# Shaping a nanobody against a terminase gpP N-terminus-related DNA-binding protein

The target was a terminase gpP N-terminus-related DNA-binding protein from Actinomycetes.

Target sequence: MNVSYSREQRREALKVYRRTGSVTKTILLLGYPGRWTLHKWIREAGKPVSKPKRAQRLTHYPFKTKLSAVEMFSKGARPGQIASQLGLRSPMSVYSWVERYRQEGEWGLMSRKERG

Starting nanobody, numbered sequentially along its chain: QVQLVETGGGLVQAGGSLRLSCAASGRSISNLSMAWFRQAPGTEREFVALIYWDGTAHYADSVKGRFVISRDNDKNMAYLQMNSLKSEDTAIYYCGALFGSLSGLGNLEYFIAYWGQGTQVTVSS

Here is the predicted structure of the unmutated complex.
């Protein structure tokens, strides 16, 4: 069943997103919309959207794990420490996720399935 | 594509004030966080101030109480008001823009998506 959202609900969601900087936190605070819908609204509000890079690779990690890695890196943690704490197979993933976040924010951390 | 242009730099005596401006074009900054960094000759670029898109601000310890970062989303501008300037504030000041509002400042520079070209601030004794 498709859920239709009002212009006011969309504006409120974008306002909360501007405050949190996080799709996950926004959805948790508001209880709506779905993750794909909020990313769509953010894209429509004029943020740049880079085309996805082709190579999603050997090991898939959940969005939450990638975001945690990026947050830890932002606080100064080294990629090796991050990989150990989060159970990553390689610290090289952290460098890749940081670069994708730099280019696209949280959207850059989402898989094709999570993007829809 | 966002372009950032800094203005307002110049020569000022110690104890004086300057206001730097960062004009953005190509896109609204209302969904971006804005930051200032600076680089003195022979040193690495260092964080100065950050303002999240919701207006929450953070500062390097060396400038707390003297500098104020602000933004005007309607004019697509960010600002750095610099008071009580010291000779050690002499540097090229860079405006940067980034997505989201990551809580960490330790590696913030790696998250800057768009950089300005910089404006010189020189503080004479």
């Amino acid at each position: 069943m498709n859920v239709s959202y009002s212009r006011e609900q969309r504006r409120e969601a974008l306002k909360v997103y501007r405050r949190t900087g996080s799709v996950t936190k926004t959805i948790l605070l508001l209880g709506y919309p779905g993750r794909w819908t909020l990313h769509k609204w953010i894209r429509e509000a004029g943020k740049p959207v880079s085309k996805p890079k082709r190579a999603q690779r050997l090991t898939h990690y959940p969005f939450k794990t990638k975001l945690s890695a990026v947050e830890m890196f932002s606080k100064g943690a080294r990629p090796g420490q991050i990989a150990s704490q989060l159970g990553l197979r390689s610290p090289m993933s952290v460098y890749s996720w940081v670069e994708r976040y730099r280019q696209e924010g949280e959207w850059g951390l989402m898989s094709r399935k999570e993007r829809g | 594509q966002v372009q950032l242009v800094e203005t307002g730099g110049g020569l000022v005596q110690a104890g004086g004030s300057l206001r730097l401006s960062c004009a953005a074009s190509g896109r609204s900054i209302s969904n971006l966080s804005m930051a200032w960094f600076r680089q003195a000759p022979g040193t690495e670029r260092e964080f100065v101030a950050l303002i999240y898109w919701d207006g929450t601000a953070h500062y390097a310890d060396s400038v707390k109480g003297r500098f104020v970062i602000s933004r005007d989303n309607d004019k697509n501008m960010a600002y750095l008001q610099m008071n009580s300037l010291k000779s050690e504030d002499t540097a090229i000041y860079y405006c940067g823009a980034l997505f989201g509002s990551l809580s960490g400042l330790g590696n913030l520079e790696y998250f800057i998506a768009y950089w300005g070209q910089g404006t010189q601030v020189t503080v004479s004794s």

Every structure and binding outcome here came from computational prediction, and nothing was measured.

## 1. D54E and A113S

The first mutant combined D54E in the nanobody's CDR2 with A113S in CDR3, and its predicted affinity was lower than the starting design's. Neither acid at position 54 made lasting contact with the target. Ala113 had only grazed the target's Arg102, whereas serine hydrogen-bonded to that residue's backbone. Meanwhile, the binder's Phe99 gained contact with Arg102, and its Asn107 stopped packing against target Ser74.

So an added hydrogen bond did not guarantee an improvement, although neither substitution could be blamed alone. The starting design remained the reference, the best design so far, on which the next mutant was built.

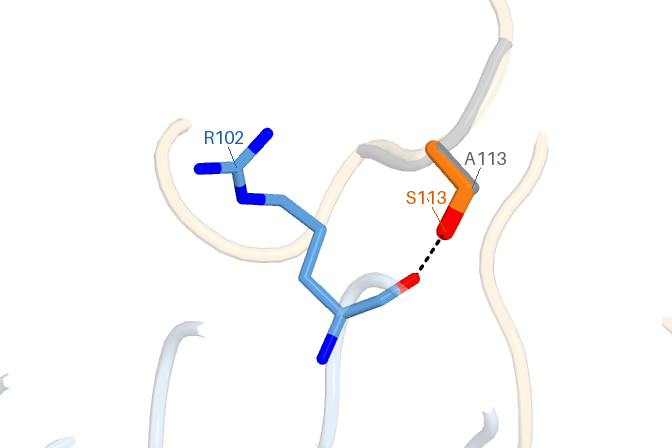
A113S beside target Arg102, with the old binder laid onto the new pose, the old side chain gray, the new one orange and the target blue. Dashes in these pictures mark polar contacts in a single prediction; only those that persist from model to model count as bonds in the text.

## 2. L102Q and Y110N

Two CDR3 substitutions, L102Q and Y110N, made a far poorer predicted binder. Leu102 had nestled among the target's Val70, Glu71, Ser74 and Tyr101, while Tyr110 had rested on target Phe73. The mutant could not be placed reliably, so its contacts were unknown. Replacing a hydrocarbon side chain and an aromatic ring with polar amides plausibly removed hydrophobic packing. Neither was kept.

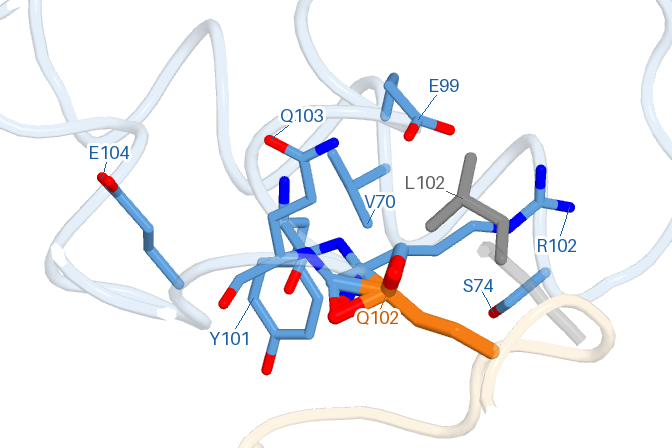
L102Q, shown with target residues including Val70, Ser74 and Tyr101.

## 3. S103T and Y110F

With S103T and Y110F, both in CDR3, predicted affinity was higher. Threonine preserved the serine's backbone and side-chain hydrogen bonds to target Glu71, and phenylalanine lay against target Phe73 as tyrosine had.

Notice how little the chemistry changed: a methyl group was added at one site and a hydroxyl removed at the other. The pose shifted, but the contacts did not reveal which substitution helped. Both entered the new reference.

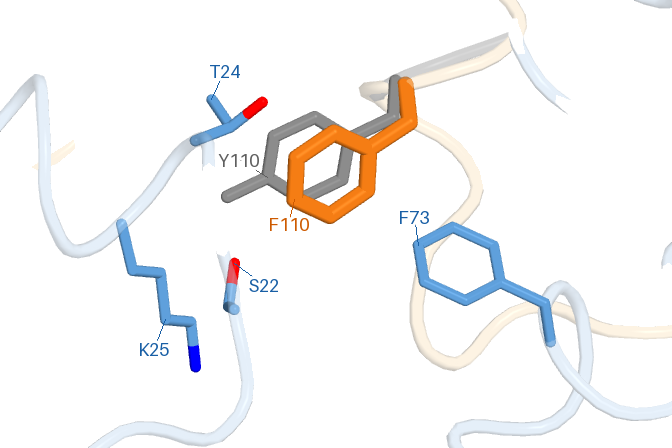
Y110F with target Ser22, Thr24, Lys25 and Phe73, the old binder overlaid on the new pose.

## 4. L102I and G104A

Next came L102I with G104A, a pair expected to reduce affinity sharply. In the reference, Leu102 occupied the target patch around Val70 and Tyr101, and the backbone of Gly104 hydrogen-bonded to target Ser74. No dependable pose emerged for the mutant.

Isoleucine is hydrophobic too, but it branches closer to the backbone, and alanine disfavors some backbone angles open to glycine. Either could have spoiled the loop's fit. The reference stood.

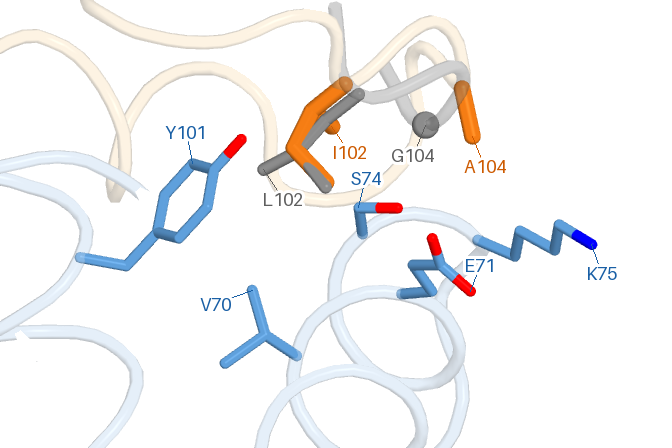
L102I and G104A near target Val70, Glu71, Ser74, Lys75 and Tyr101.

## 5. L105I and N107D

Predicted affinity was also far lower with L105I and N107D. Leu105 had merely brushed target Ser74. Asn107 had done much more, packing against target Phe73 and Ser74 and hydrogen-bonding to the backbone of each.

The mutant's placement was uncertain, but chemistry suggested a suspect. Asparagine's amide can donate a hydrogen bond to a backbone carbonyl, which charged aspartate cannot. The isoleucine may also have contributed, and both were discarded.

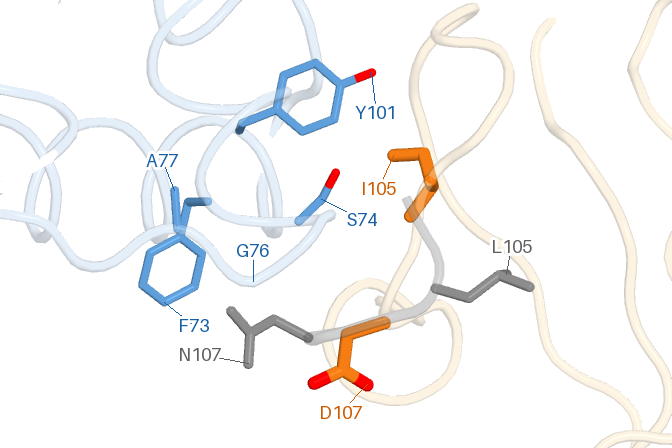
N107D and L105I, with target residues including Phe73, Ser74 and Gly76.

## 6. G100S

On its own, G100S in CDR3 gave a much poorer predicted binder. Serine, like glycine, only skimmed target Tyr101. The difference appeared farther along the loop, where the binder's Asn107 lost its backbone-to-backbone hydrogen bond with target Ser74. One reading is that glycine permitted a loop shape that supported contacts several residues away. Gly100 stayed.

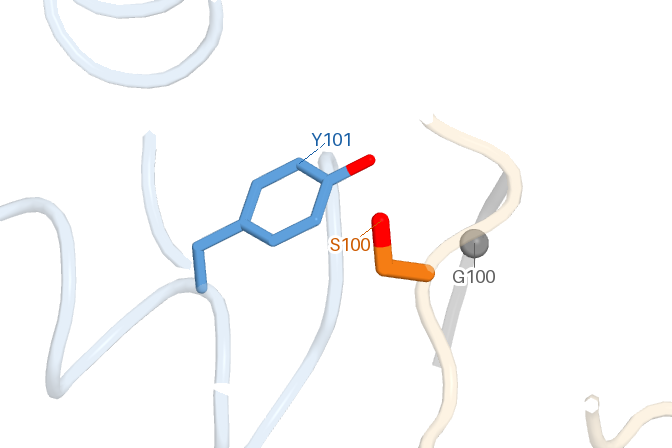
G100S next to target Tyr101.

## 7. L102N

The single substitution L102N was expected to reduce affinity greatly. Where leucine had reached the target's Val70, Glu71, Ser74 and Tyr101, asparagine held no consistent contact. The two side chains have similar branching but very different polarity, so this mutant offered the cleanest evidence that the patch preferred a nonpolar partner. The reference kept its leucine.

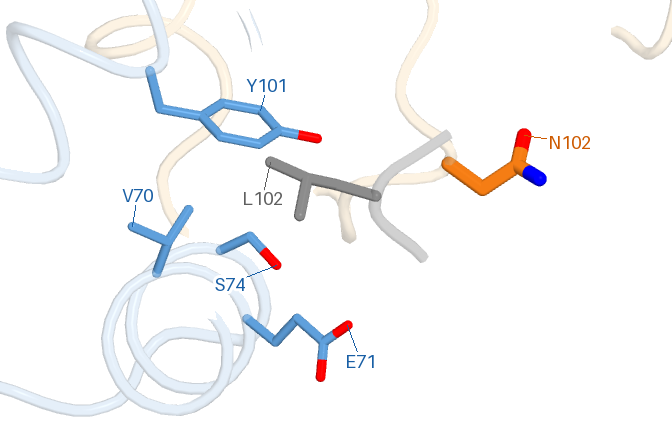
L102N with target Val70, Glu71, Ser74 and Tyr101.

## 8. L102R and T103P

Combining L102R with T103P left predicted affinity far lower. Arginine failed to settle where leucine had packed. Proline, which has neither a backbone NH nor a hydroxyl, gave up threonine's hydrogen bonds to target Glu71 and only grazed target Ser74. The binder's Asn107 also lost its backbone bond to Ser74. With packing and hydrogen bonding disrupted together, the blame could not be divided, and neither substitution went forward.

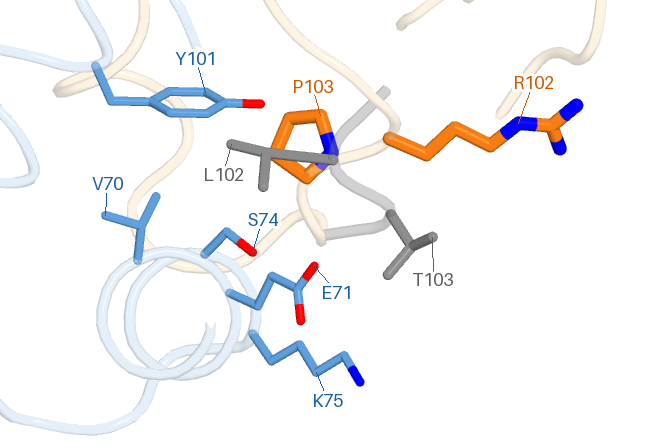
L102R and T103P alongside target Val70, Glu71, Ser74, Lys75 and Tyr101.

## 9. F110L

The F110L mutant was a poorer predicted binder than the reference. Phenylalanine had packed against target Phe73, but leucine made only glancing contact with Phe73 and Arg102. The pose moved, and the binder's Ser101 gained a backbone hydrogen bond to target Tyr101. Against that, Phe99 lost its packing with target Gly105, while target Ser74 lost both the packing of Leu102 and the hydrogen bond from Gly104.

Being hydrophobic was apparently not enough at position 110, where the broad, flat ring probably fitted better. Phe110 was retained.

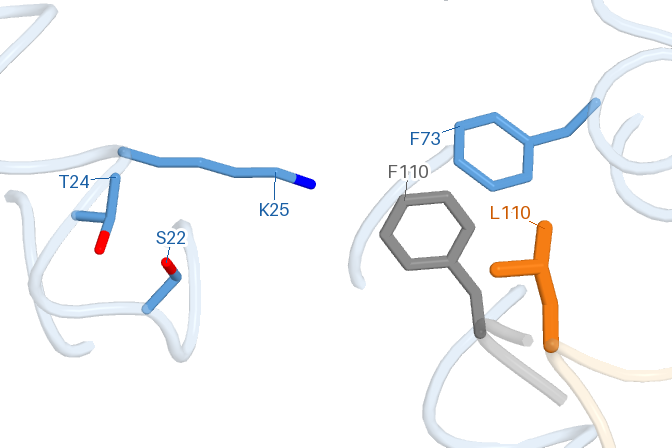
F110L with target Ser22, Thr24, Lys25 and Phe73.

## 10. G106A

G106A, in the middle of CDR3, was expected to enhance affinity. Alanine kept glycine's backbone-to-backbone hydrogen bond with target Ser74 and added packing against target Lys75. Lysine carries a hydrocarbon stretch beneath its charged tip, which could suit a methyl group. Compare this with position 100: glycines in the same loop can differ greatly in what they tolerate. Ala106 joined the reference.

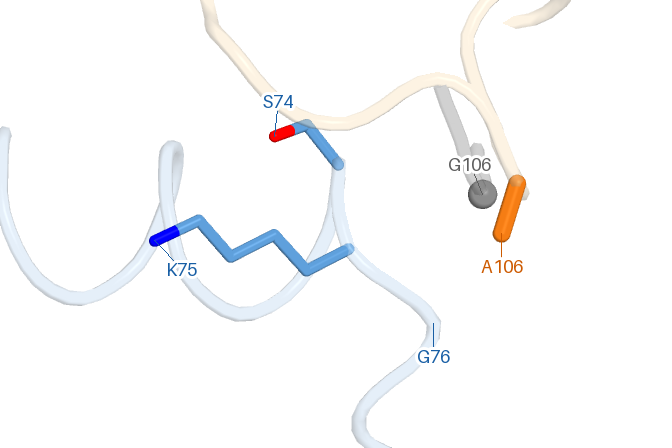
G106A by target Ser74, Lys75 and Gly76, with the old binder laid onto the new pose.

## 11. T103P and L108F

Together, T103P and L108F produced a far poorer predicted binder. CDR3 position 108 had no persistent target contact before or after. Proline packed against target Glu71 and Lys75 this time, but the hydrogen bonds to Glu71 were again absent.

The binder's Leu102 also lost its packing with Glu71. Asn107 stopped packing against target Ser74 and lost its backbone bond there, while Leu105 gained one. Both proline mutants pointed toward the value of hydrogen bonding at position 103, though neither isolated it. The reference was unchanged.

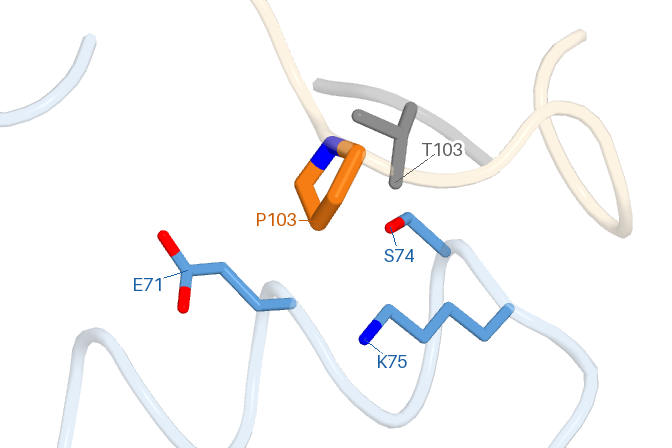
T103P near target Glu71, Ser74 and Lys75.

## 12. A106Q

With A106Q, predicted affinity was essentially unchanged. Glutamine made the same backbone bond to target Ser74 and likewise leaned on target Lys75. There seemed to be room for a longer, polar side chain, but alanine may already have supplied the useful part of the contact. Ala106 remained.

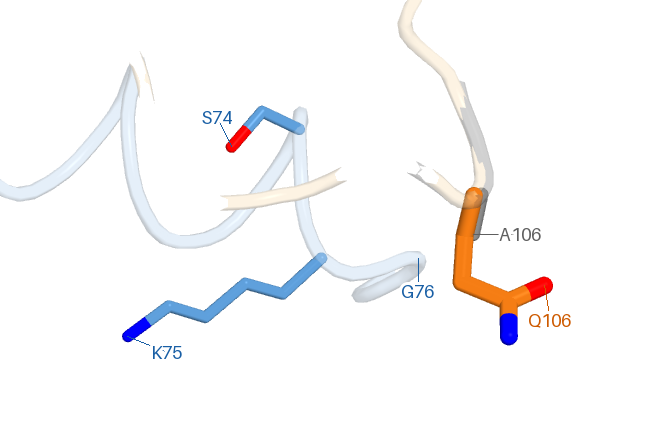
A106Q beside target Ser74, Lys75 and Gly76.

## 13. L102I and G104A

L102I and G104A returned, now on the reference carrying Ala106, and predicted affinity was again far lower. Once more, no trustworthy pose showed what became of Leu102's packing or Gly104's hydrogen bond to target Ser74. The added contact at position 106 evidently did not compensate for this pair, which was dropped.

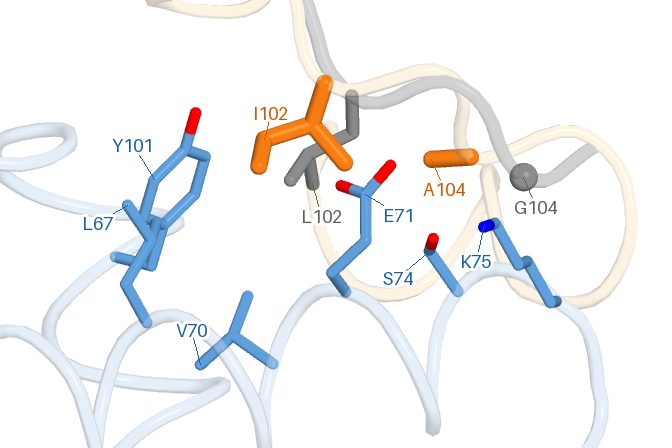
L102I and G104A laid onto the earlier design's pose, with target residues including Leu67, Val70, Ser74 and Tyr101.

## 14. N107E and F110Y

The pairing of N107E with F110Y was expected to reduce affinity. Glutamate preserved the packing against target Phe73 and Ser74 and the backbone bond to Ser74. It lost the hydrogen bond to Phe73's backbone, consistent with the need for a donor suspected in mutant 5.

Phe110 had contacted target Trp36 and Phe73 in this reference. Tyrosine instead lay against target Val98 and Arg102 and hydrogen-bonded to target Glu99, while the binder's Phe111 also gained contact with Arg102. These additions apparently did not repay the losses, and the reference held.

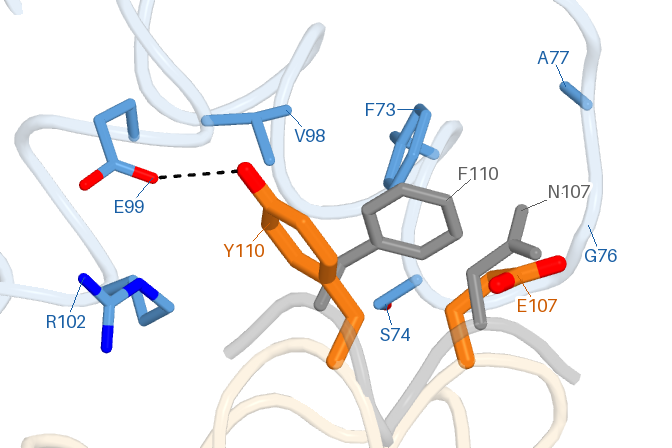
N107E and F110Y, with target residues including Phe73, Ser74, Val98, Glu99 and Arg102.

## 15. F99Y

F99Y, near the start of CDR3, gave a comparable predicted binder. Although the pose shifted, tyrosine covered the same target residues as phenylalanine: Gln103, Glu104 and Gly105. The shared ring probably did the work, with the hydroxyl adding no evident benefit. Phe99 was kept.

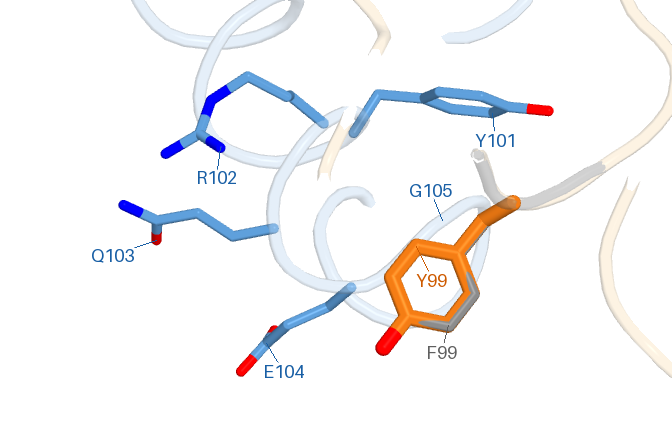
F99Y with the target stretch from Tyr101 to Gly105.

## 16. G100L

Predicted affinity was much lower after G100L. Leucine formed a backbone hydrogen bond to target Tyr101, which glycine had hardly reached. However, the binder's Asn107 lost both its packing and its backbone bond with target Ser74, which bonded to Leu105 instead.

Recall that serine at position 100 broke the same Asn107 bond. That two such different side chains did so suggested that the loop needed glycine's small size or flexibility. The substitution was rejected.

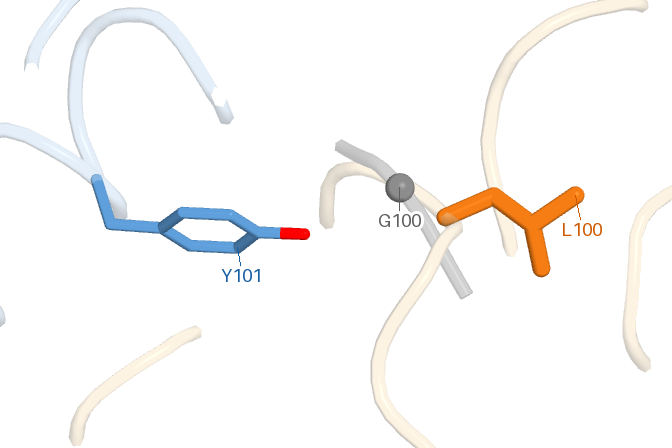
G100L next to target Tyr101.

## 17. G104R and F111V

The mutant carrying G104R and F111V was a far poorer predicted binder. Phe111, in CDR3, had spanned the target's Val70, Phe73, Ser74, Val98 and Tyr101, bridging two helical stretches, while Gly104 had hydrogen-bonded to Ser74.

No reliable complex was obtained. Valine may have been too small to cover that surface, or arginine too bulky for the loop at position 104. Neither was carried forward.

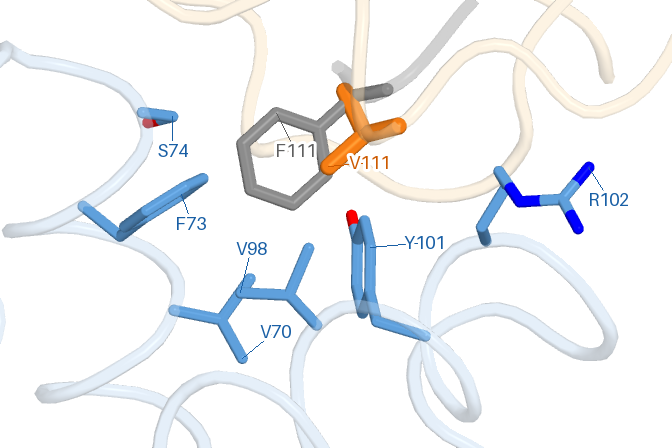
F111V among target Val70, Phe73, Ser74, Val98, Tyr101 and Arg102.

## 18. S33N and A113K

S33N in CDR1, together with A113K in CDR3, was expected to enhance affinity. Position 33 made no stable target contact in either form. Ala113 had only skimmed target Arg102, but lysine packed against target Gln103 and hydrogen-bonded to both its backbone and its side chain. The binder's Ser101 gained a backbone bond to target Tyr101, and Phe99 lost its packing with target Gly105.

Lysine's reach and terminal amino group offered the likelier explanation, although an indirect effect of Asn33 could not be excluded. Both were kept.

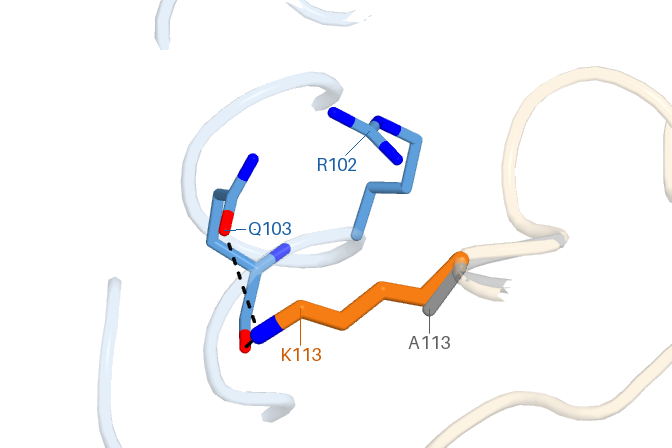
A113K with target Arg102 and Gln103, the old binder overlaid on the new pose.

## What the predictions favored

That last mutant was the best design overall. It carried S33N, S103T, G106A, Y110F and A113K, and it was a far better predicted binder than the starting nanobody, with a confidently modelled interface.

Final sequence: QVQLVETGGGLVQAGGSLRLSCAASGRSISNLNMAWFRQAPGTEREFVALIYWDGTAHYADSVKGRFVISRDNDKNMAYLQMNSLKSEDTAIYYCGALFGSLTGLANLEFFIKYWGQGTQVTVSS

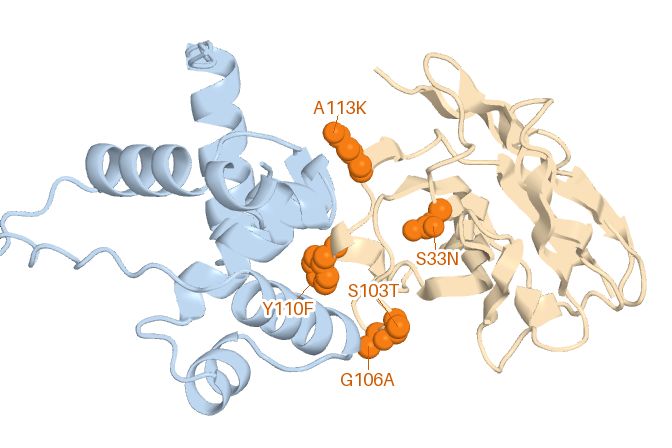
The whole final complex, with the target pale blue, the binder pale orange and the side chains that differ from the start as orange spheres.

So what did this target want from a binder? The predictions favored a CDR3 that laid hydrophobic side chains across the target's helical surface around Val70, Phe73, Val98 and Tyr101. Leu102 and Phe111 made the broadest contacts, phenylalanine at 110 met target Phe73, and either phenylalanine or tyrosine served at 99.

Around that core, they favored well-placed hydrogen bonds: a hydroxyl-bearing residue at 103 for target Glu71, asparagine at 107 for the backbone of target Phe73, and the backbones of binder residues 104, 106 and 107 for target Ser74. Alanine at 106 sufficed to reach target Lys75, and lysine at 113 probably helped by engaging target Gln103.

They disfavored polar residues at 102, leucine at 110 and replacing Gly100. Isoleucine at 102, proline at 103, larger residues at 104, acids at 107 and valine at 111 also looked worth avoiding, though each appeared only in a double mutant. Above all, the predictions favored new contacts that left the loop's existing hold on target Glu71, Phe73 and Ser74 intact.